# Substitutions in a helical minibinder against UPF0102 protein QJU93_02380

Target, the UPF0102 protein QJU93_02380 from Pasteurellaceae: MRKQGTVFEDKARIFLEENGLELVATNQTFKCGELDLVMKQGSTTVFVEVRQRKNANFGSAVESIGYTKQKKWLAAANLWLAQQGLSLDNADCRFDVVAFEGQNDPIWIQNFLD

Starting minibinder, 75 residues: SWSPREQEIYAQLLEDIGVIKTQFELRVAKALRHHREGKISRAEMERQIREAAEKFERKVAGVKAEFVEKMAAEQ

Modelled complex:
Amino acid sequence: MRKQGTVFEDKARIFLEENGLELVATNQTFKCGELDLVMKQGSTTVFVEVRQRKNANFGSAVESIGYTKQKKWLAAANLWLAQQGLSLDNADCRFDVVAFEGQNDPIWIQNFLD
Amino acid sequence: SWSPREQEIYAQLLEDIGVIKTQFELRVAKALRHHREGKISRAEMERQIREAAEKFERKVAGVKAEFVEKMAAEQ
């Protein structure tokens, strides 16, 4: 079964590259959680969660990134950083969301966990 | 004594508070590190720590309010 998230992850990557970010990794999967895109902006690692909406009820989808998902996101990021000899405590990193709403340009929320 | 559902609602509250606490600790660590590295003044570090504490209190209050609401719905 083809994953629709993969298509939107590709679109998000291209969008972010057009805005000056560089791809580091995709679809990093750990037992504790997953990372859709790992990007780099200068020396900053940017963990990107990609979300999509089929219809115009956009507000509810953005609000649905609850603490359980945030926990898994932080845990996966920490494991990925550990492979680089780093941790969330000492790494220069941030967490962004890219959301797609139909055919429109994506919504890019920088520092979503801030 | 709580039902299994009520126990699950409470467990979710504790998990949410744990995430909020982790986020708070990371914000404080970042502010301390940036000051140590000379990137921000002591005053700016203290401002960022106060802001982190305010976010912590607001987020904890939010999840506690959700817990109260969910528990009331189980009555």
């Amino acid at each position: 079964m083809r994953k629709q998230g993969t298509v939107f992850e590709d679109k998000a990557r291209i969008f972010l590259e057009e805005n000056g970010l560089e791809l580091v990794a995709t679809n990093q999967t750990f037992k504790c959680g997953e990372l859709d895109l790992v990007m780099k902006q200068g020396s900053t690692t940017v963990f990107v969660e990609v979300r999509q909406r089929k219809n115009a009820n956009f507000g509810s989808a953005v609000e649905s990134i609850g603490y359980t998902k945030q926990k898994k996101w932080l845990a996966a990021a920490n494991l990925w950083l550990a492979q680089q000899g780093l941790s969330l405590d000492n790494a220069d990193c941030r967490f962004d969301v890219v959301a797609f709403e139909g055919q429109n340009d994506p919504i890019w929320i920088q520092n979503f966990l801030d | 004594s709580w039902s299994p559902r009520e126990q699950e609602i409470y467990a979710q509250l504790l998990e949410d508070i744990g995430v909020i606490k982790t986020q708070f600790e990371l914000r404080v660590a970042k502010a301390l590190r940036h000051h140590r590295e000379g990137k921000i003044s002591r005053a700016e570090m203290e401002r960022q720590i106060r802001e982190a504490a305010e976010k912590f209190e607001r987020k904890v209050a939010g999840v506690k309010a959700e817990f109260v609401e969910k528990m009331a719905a189980e009555q």

The target site had a helical part, bearing Tyr67, Thr68, Gln70, Lys71 and Leu74, and two loop segments, Leu88 to Asp92 and Leu113 to Asp114. Cys93 lay in an adjoining strand. The binder met this surface mainly with its first helix: residues 12 to 23 faced the target helix, while Leu26, Arg27 and Arg33 reached the loops.

All structures and all effects on binding were computed, not measured. Each variant carried one substitution and was compared with the running best, initially the starting design.

## p.Ala72Leu

Replacing Ala72 with leucine in the binder's second helix was predicted to be harmful, and alanine was kept. Neither residue made a lasting contact with the target, so the contacts did not explain the result.

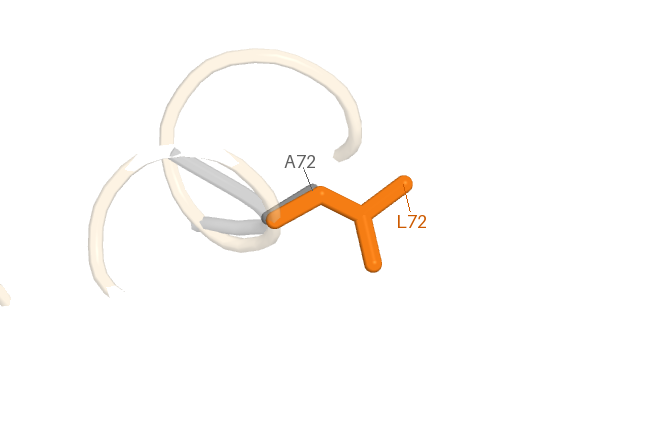
The p.Ala72Leu site, with no target residue near enough to draw; close-ups show the old side chain in gray, the new one in orange and target residues in blue. Each close-up shows one of several predicted models, with close polar atoms joined by dashes; a bond that most other predictions lack is treated as absent in the text.

## p.Arg33Leu

Leucine in place of Arg33, in the first helix, was predicted to destabilize the complex severely and was not retained. Arginine had rested against target Asn90 and formed a hydrogen bond with the backbone of Ala91. The variant could not be placed reliably on the target. Leucine is shorter and has no side-chain donor, so it probably left this loop without an anchor.

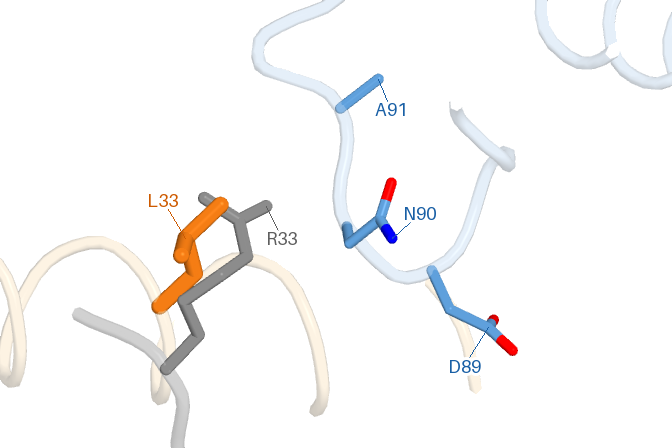
Binder p.Arg33Leu beside target Asp89, Asn90 and Ala91.

## p.Leu26Phe

The first-helix substitution p.Leu26Phe was expected to hurt binding greatly, and the starting design remained the running best. Leucine had fitted against target Leu88 and Asp89, whereas phenylalanine yielded no dependable model of the complex. Both are hydrophobic, which suggested a problem of size or shape: a rigid ring may not fit where a smaller, branched chain does.

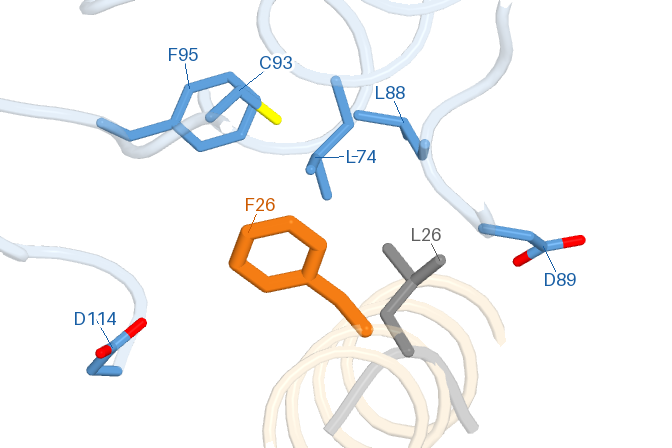
Binder p.Leu26Phe among target Leu74, Leu88, Asp89, Cys93, Phe95 and Asp114.

## p.Gln23Ser

With serine replacing Gln23 in the first helix, predicted binding was greatly improved, and this variant became the running best. Glutamine had formed a hydrogen bond with target Gln70; serine only grazed Leu74 and Leu113. Elsewhere, binder Lys30 gained a hydrogen bond to the backbone of target Cys93, while binder Arg27 lost one to the backbone of Leu113. The larger polar amide may have sat poorly near the two leucines, and its removal may have let the helix settle. A hydrogen bond alone does not show that a residue suits its surroundings.

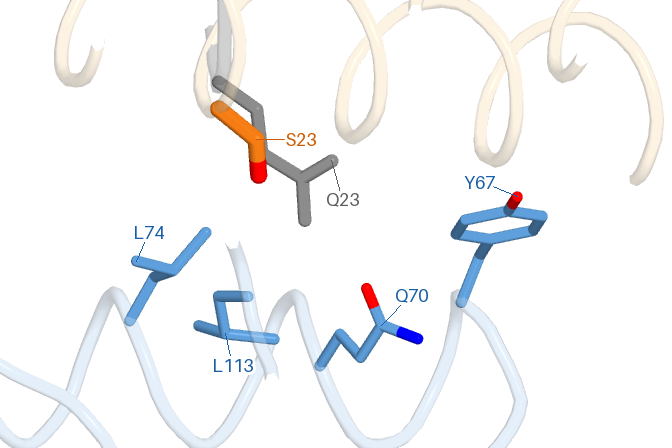
Binder p.Gln23Ser with target Tyr67, Gln70, Leu74 and Leu113.

## p.Arg27Asn

One helical turn further along, p.Arg27Asn was predicted to be strongly deleterious and was discarded. In the running best, arginine lay against target Asp114 and formed a salt bridge with it. With asparagine, the binder's placement became uncertain. The short, neutral side chain gave up both reach and charge, and either loss could have mattered.

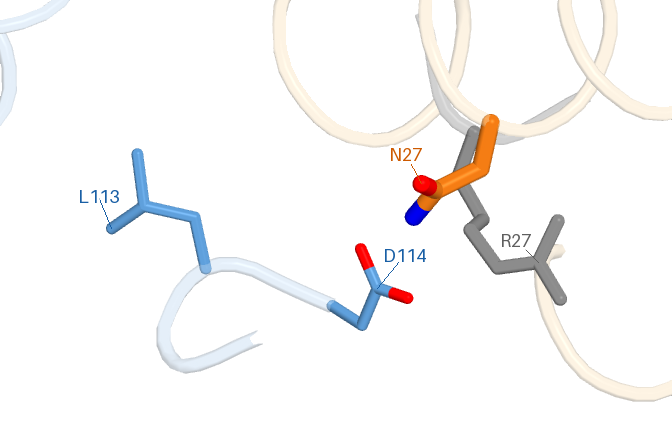
Binder p.Arg27Asn near target Leu113 and Asp114.

## p.Ala29Lys

Exchanging Ala29 of the first helix for lysine was predicted to be beneficial, so Lys29 was carried forward with Ser23. Alanine had scarcely reached target Asp89. Lysine lay along that residue and formed a salt bridge with it, probably helping by giving the acidic loop residue a complementary charge.

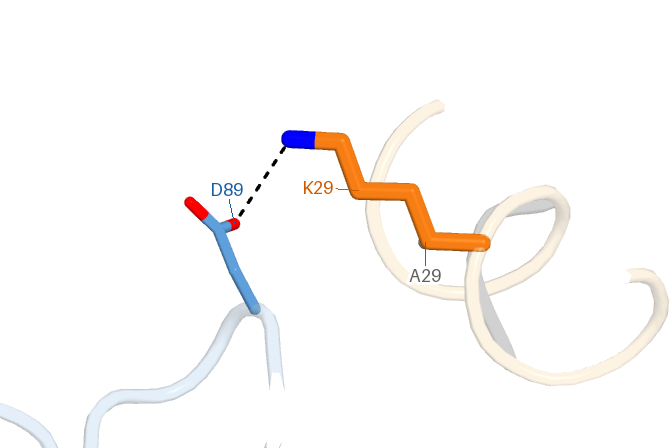
Binder p.Ala29Lys opposite target Asp89.

## p.Ser3Thr

The substitution p.Ser3Thr, in the binder's N-terminal loop, was predicted to be neutral and was not adopted. Neither residue engaged the target consistently. Binder Glu15 exchanged its salt bridge with target Lys71 for a hydrogen bond to Thr68, with no evident net effect.

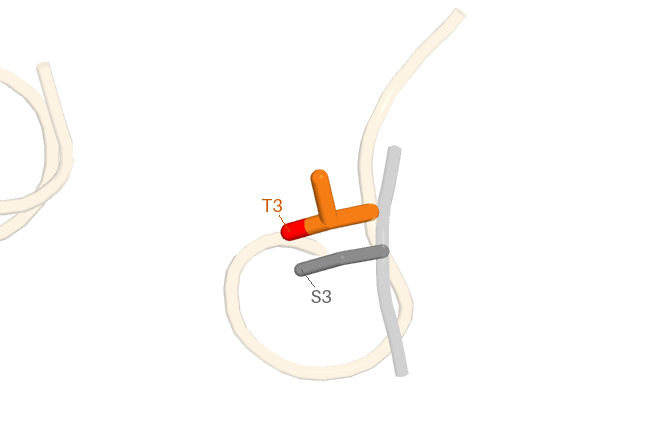
Binder p.Ser3Thr, with no target residue close enough to appear.

## p.Glu15Ser

Predicted binding was essentially unchanged when serine replaced Glu15 in the first helix, and the running best kept glutamate. That side chain had leaned on target Lys71 and paired with its charge, while serine made only slight contact. The salt bridge apparently contributed little, as is common when charged groups can interact with water instead.

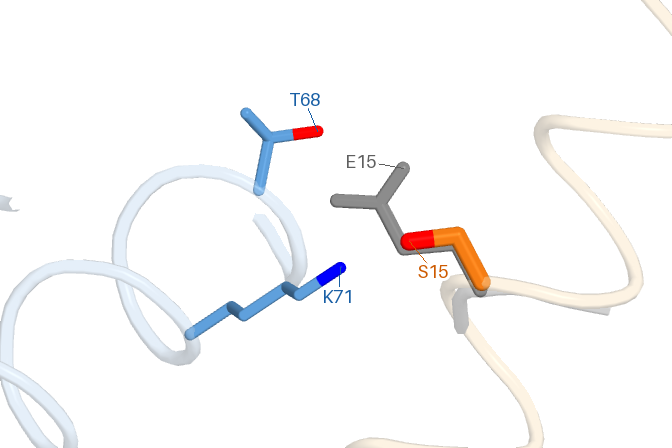
Binder p.Glu15Ser with target Thr68 and Lys71.

## p.Val19Ala

Shortening Val19 of the first helix to alanine was predicted to be very harmful, so valine stayed. It had nestled against target Tyr67 and Lys71, and without it no trustworthy binding arrangement emerged. Its two methyl groups probably supplied important nonpolar contact with the tyrosine ring and the hydrocarbon portion of the lysine.

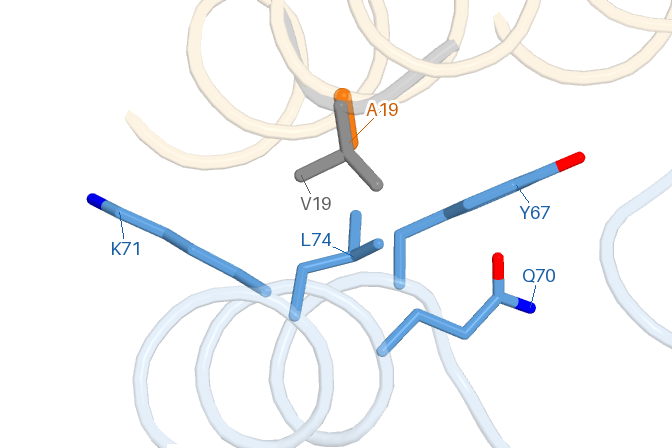
The p.Val19Ala variant superimposed on the earlier design's pose, with target Tyr67, Gln70, Lys71 and Leu74.

## p.Lys59Gly

In the second helix, p.Lys59Gly sharply reduced predicted binding and was not kept. Lysine had donated a hydrogen bond to the backbone of target Asp114; the glycine variant had no well-defined position on the target. Glycine removes that donor and also tends to weaken helices, and this variant could not separate the two effects.

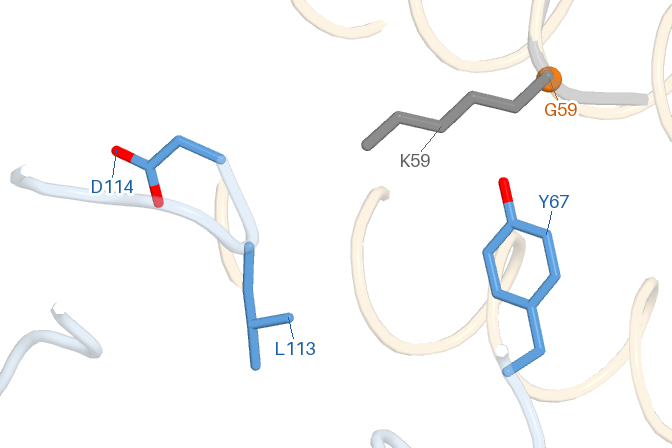
The p.Lys59Gly variant superimposed on the earlier design's pose, with target Tyr67, Leu113 and Asp114.

## p.Lys29Arg

Arginine in place of Lys29 was expected to hurt, and lysine was retained. The salt bridge to target Asp89 survived, but the close packing that lysine had made against it did not. Positive charge thus seemed to be only part of the requirement, with lysine's slender chain fitting better than the broad guanidinium group.

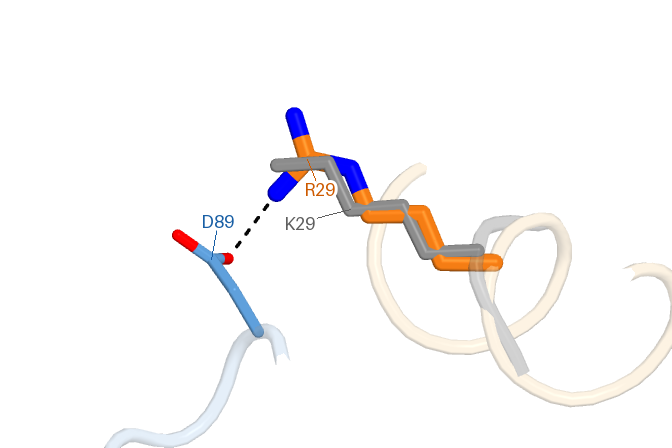
Binder p.Lys29Arg opposite target Asp89.

## p.Ser23Ile

The substitution p.Ser23Ile was predicted to stabilize the complex, giving a new running best with Ile23 and Lys29. Where serine had only brushed target Leu74 and Leu113, isoleucine sat firmly against both. Binder Lys59 also gained a hydrogen bond to the backbone of Leu113, while binder Arg27 lost its salt bridge with target Asp114. The order of preference, isoleucine over serine over glutamine, was consistent with a hydrophobic patch that tolerated a small polar residue but favored a nonpolar one.

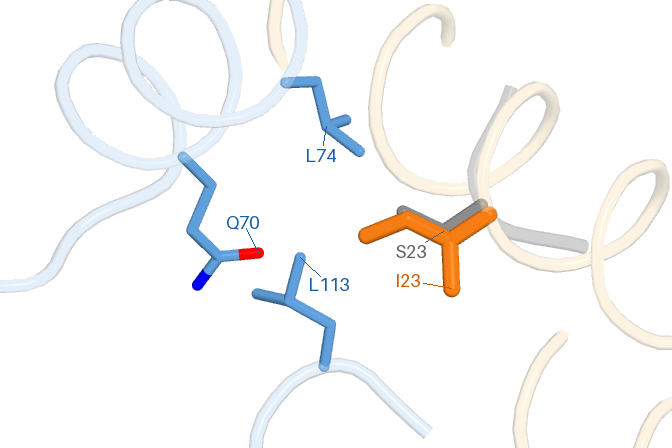
Binder p.Ser23Ile with target Gln70, Leu74 and Leu113.

## p.Arg27Gln

Glutamine at position 27 was predicted to be harmless but offered no gain, so arginine remained. By now Arg27 touched target Asp114 without a salt bridge, and glutamine made only glancing contact with Leu113 and Asp114. Charge therefore seemed dispensable in this design. Glutamine may have fared better than asparagine because it is longer and more at home in a helix, although the two were tested in different backgrounds.

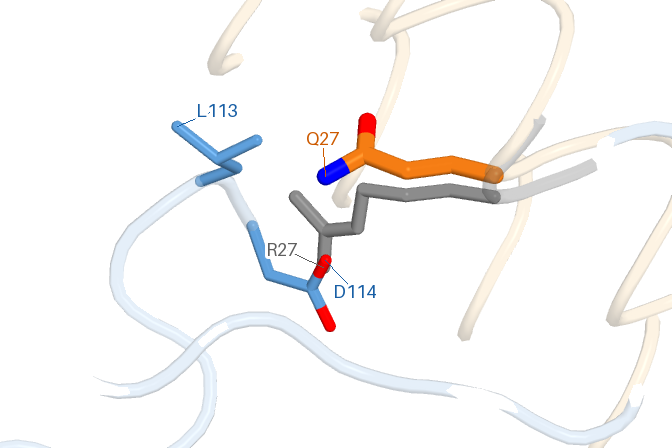
Binder p.Arg27Gln near target Leu113 and Asp114.

## p.Asp16Ile

Replacing Asp16 of the first helix with isoleucine was predicted to be deleterious, and the running best stood. Both side chains lay against target Tyr67, but other contacts disappeared: the hydrogen bonds from binder Gln12 to target Thr68 and from binder Lys59 to the Leu113 backbone, and the packing of binder Val63 against Tyr67. The bulkier residue may have shifted the binder on the target.

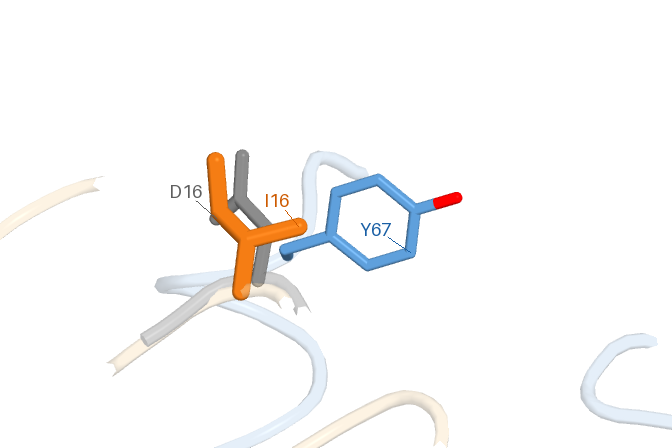
Binder p.Asp16Ile beside target Tyr67.

## p.Arg33Phe

Predicted binding was reduced by p.Arg33Phe, which was set aside. In the running best, arginine formed hydrogen bonds with the backbones of target Asp89 and Ala91 and rested on Asn90. Phenylalanine held no persistent contact, and a restored salt bridge between binder Arg27 and target Asp114 did not compensate. As with leucine, the likely deficit was the lack of donors for the loop's carbonyl oxygens.

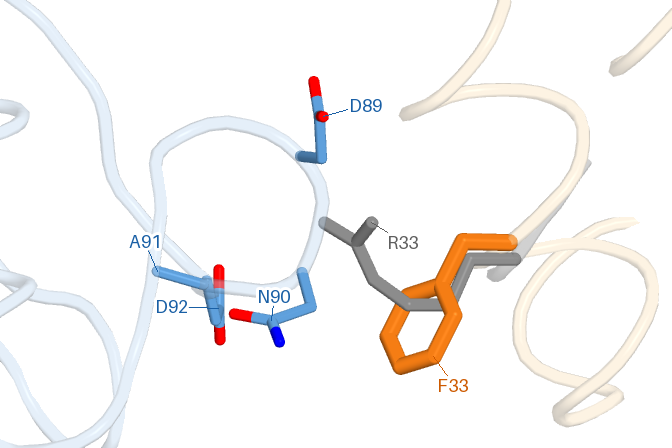
Binder p.Arg33Phe with target Asp89, Asn90, Ala91 and Asp92.

## p.Glu15Asp

The substitution p.Glu15Asp was predicted to be neutral and was not carried forward. Aspartate kept the negative charge but, being one methylene shorter, lost the salt bridge and only skimmed target Lys71. This agreed with the serine variant in suggesting that the ion pair was optional.

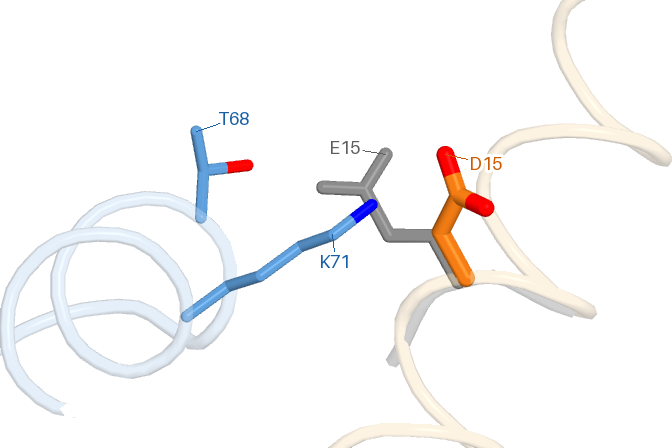
Binder p.Glu15Asp with target Thr68 and Lys71.

## p.Glu15Leu

Leucine at the same position was predicted to destabilize the complex, so Glu15 again stayed. Leucine gave up the salt bridge and made nonpolar contact with target Tyr67 and Lys71. Since serine and aspartate had lost that bridge without penalty, its absence was an unlikely cause. The position may prefer a polar residue, but the contacts did not settle the matter.

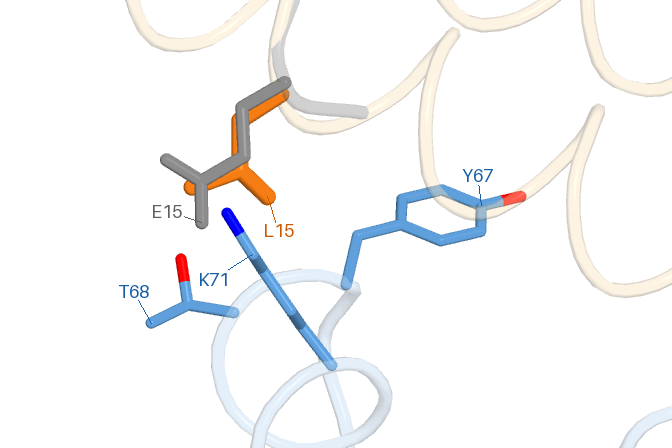
Binder p.Glu15Leu with target Tyr67, Thr68 and Lys71.

## p.Asp16Leu

Leucine in place of Asp16 was expected to hurt severely and was rejected. Contact with target Tyr67 persisted, and salt bridges appeared from binder Arg27 and Lys39 to target Asp114 and Asp92, respectively. However, binder Gln12 lost its hydrogen bond to target Thr68, and binder Arg33 no longer rested on Asn90. Both hydrophobic replacements at position 16 broke the Gln12 bond, suggesting that extra nonpolar bulk here disturbed the alignment of the helix.

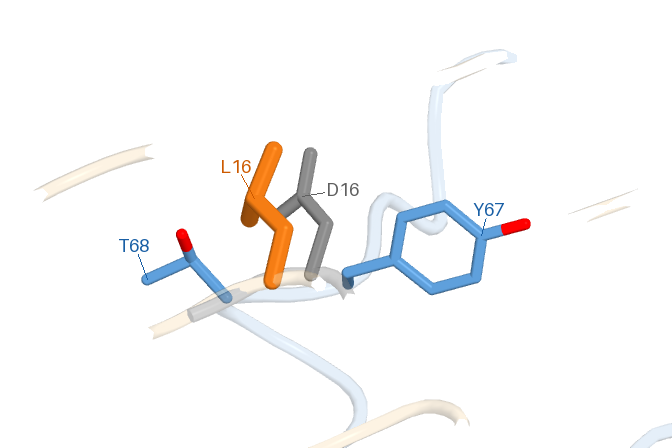
Binder p.Asp16Leu beside target Tyr67 and Thr68.

## p.Gln23Ile/p.Ala29Lys

The best design overall carried p.Gln23Ile/p.Ala29Lys, with Ile23 reached by way of serine. Its predicted binding was greatly improved over the start, and its interface was modelled with confidence.

Its sequence: SWSPREQEIYAQLLEDIGVIKTIFELRVKKALRHHREGKISRAEMERQIREAAEKFERKVAGVKAEFVEKMAAEQ

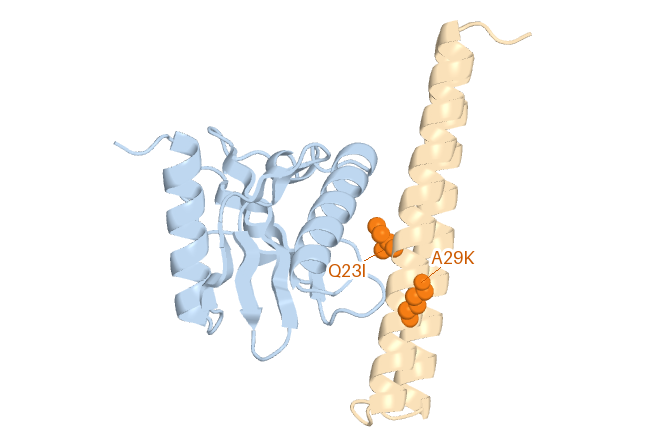
The whole final complex, with the target in pale blue, the binder in pale orange and the side chains of p.Gln23Ile/p.Ala29Lys as orange spheres.

## What this target wants from a binder

The predictions favored a closely fitted aliphatic center on the binder's first helix: Val19 against target Tyr67 and Lys71, Ile23 against Leu74 and Leu113, and Leu26 against Leu88. Alanine at 19, glutamine at 23 and phenylalanine at 26 were all strongly disfavored.

Around that center they favored long, basic side chains directed at the target loops. Binder Lys29 suited Asp89 better than alanine or arginine did, Arg33 bonded to the backbones of Asp89 and Ala91, and Lys59 reached the backbone of Leu113. Binder position 27 accepted arginine or glutamine, and position 15 accepted glutamate, aspartate or serine.

The predictions argued against asparagine at 27, glycine at 59, and hydrophobic replacements for binder Glu15, Asp16 or Arg33. Added hydrophobicity was favored only at position 23, where the target offered a pair of leucines to receive it.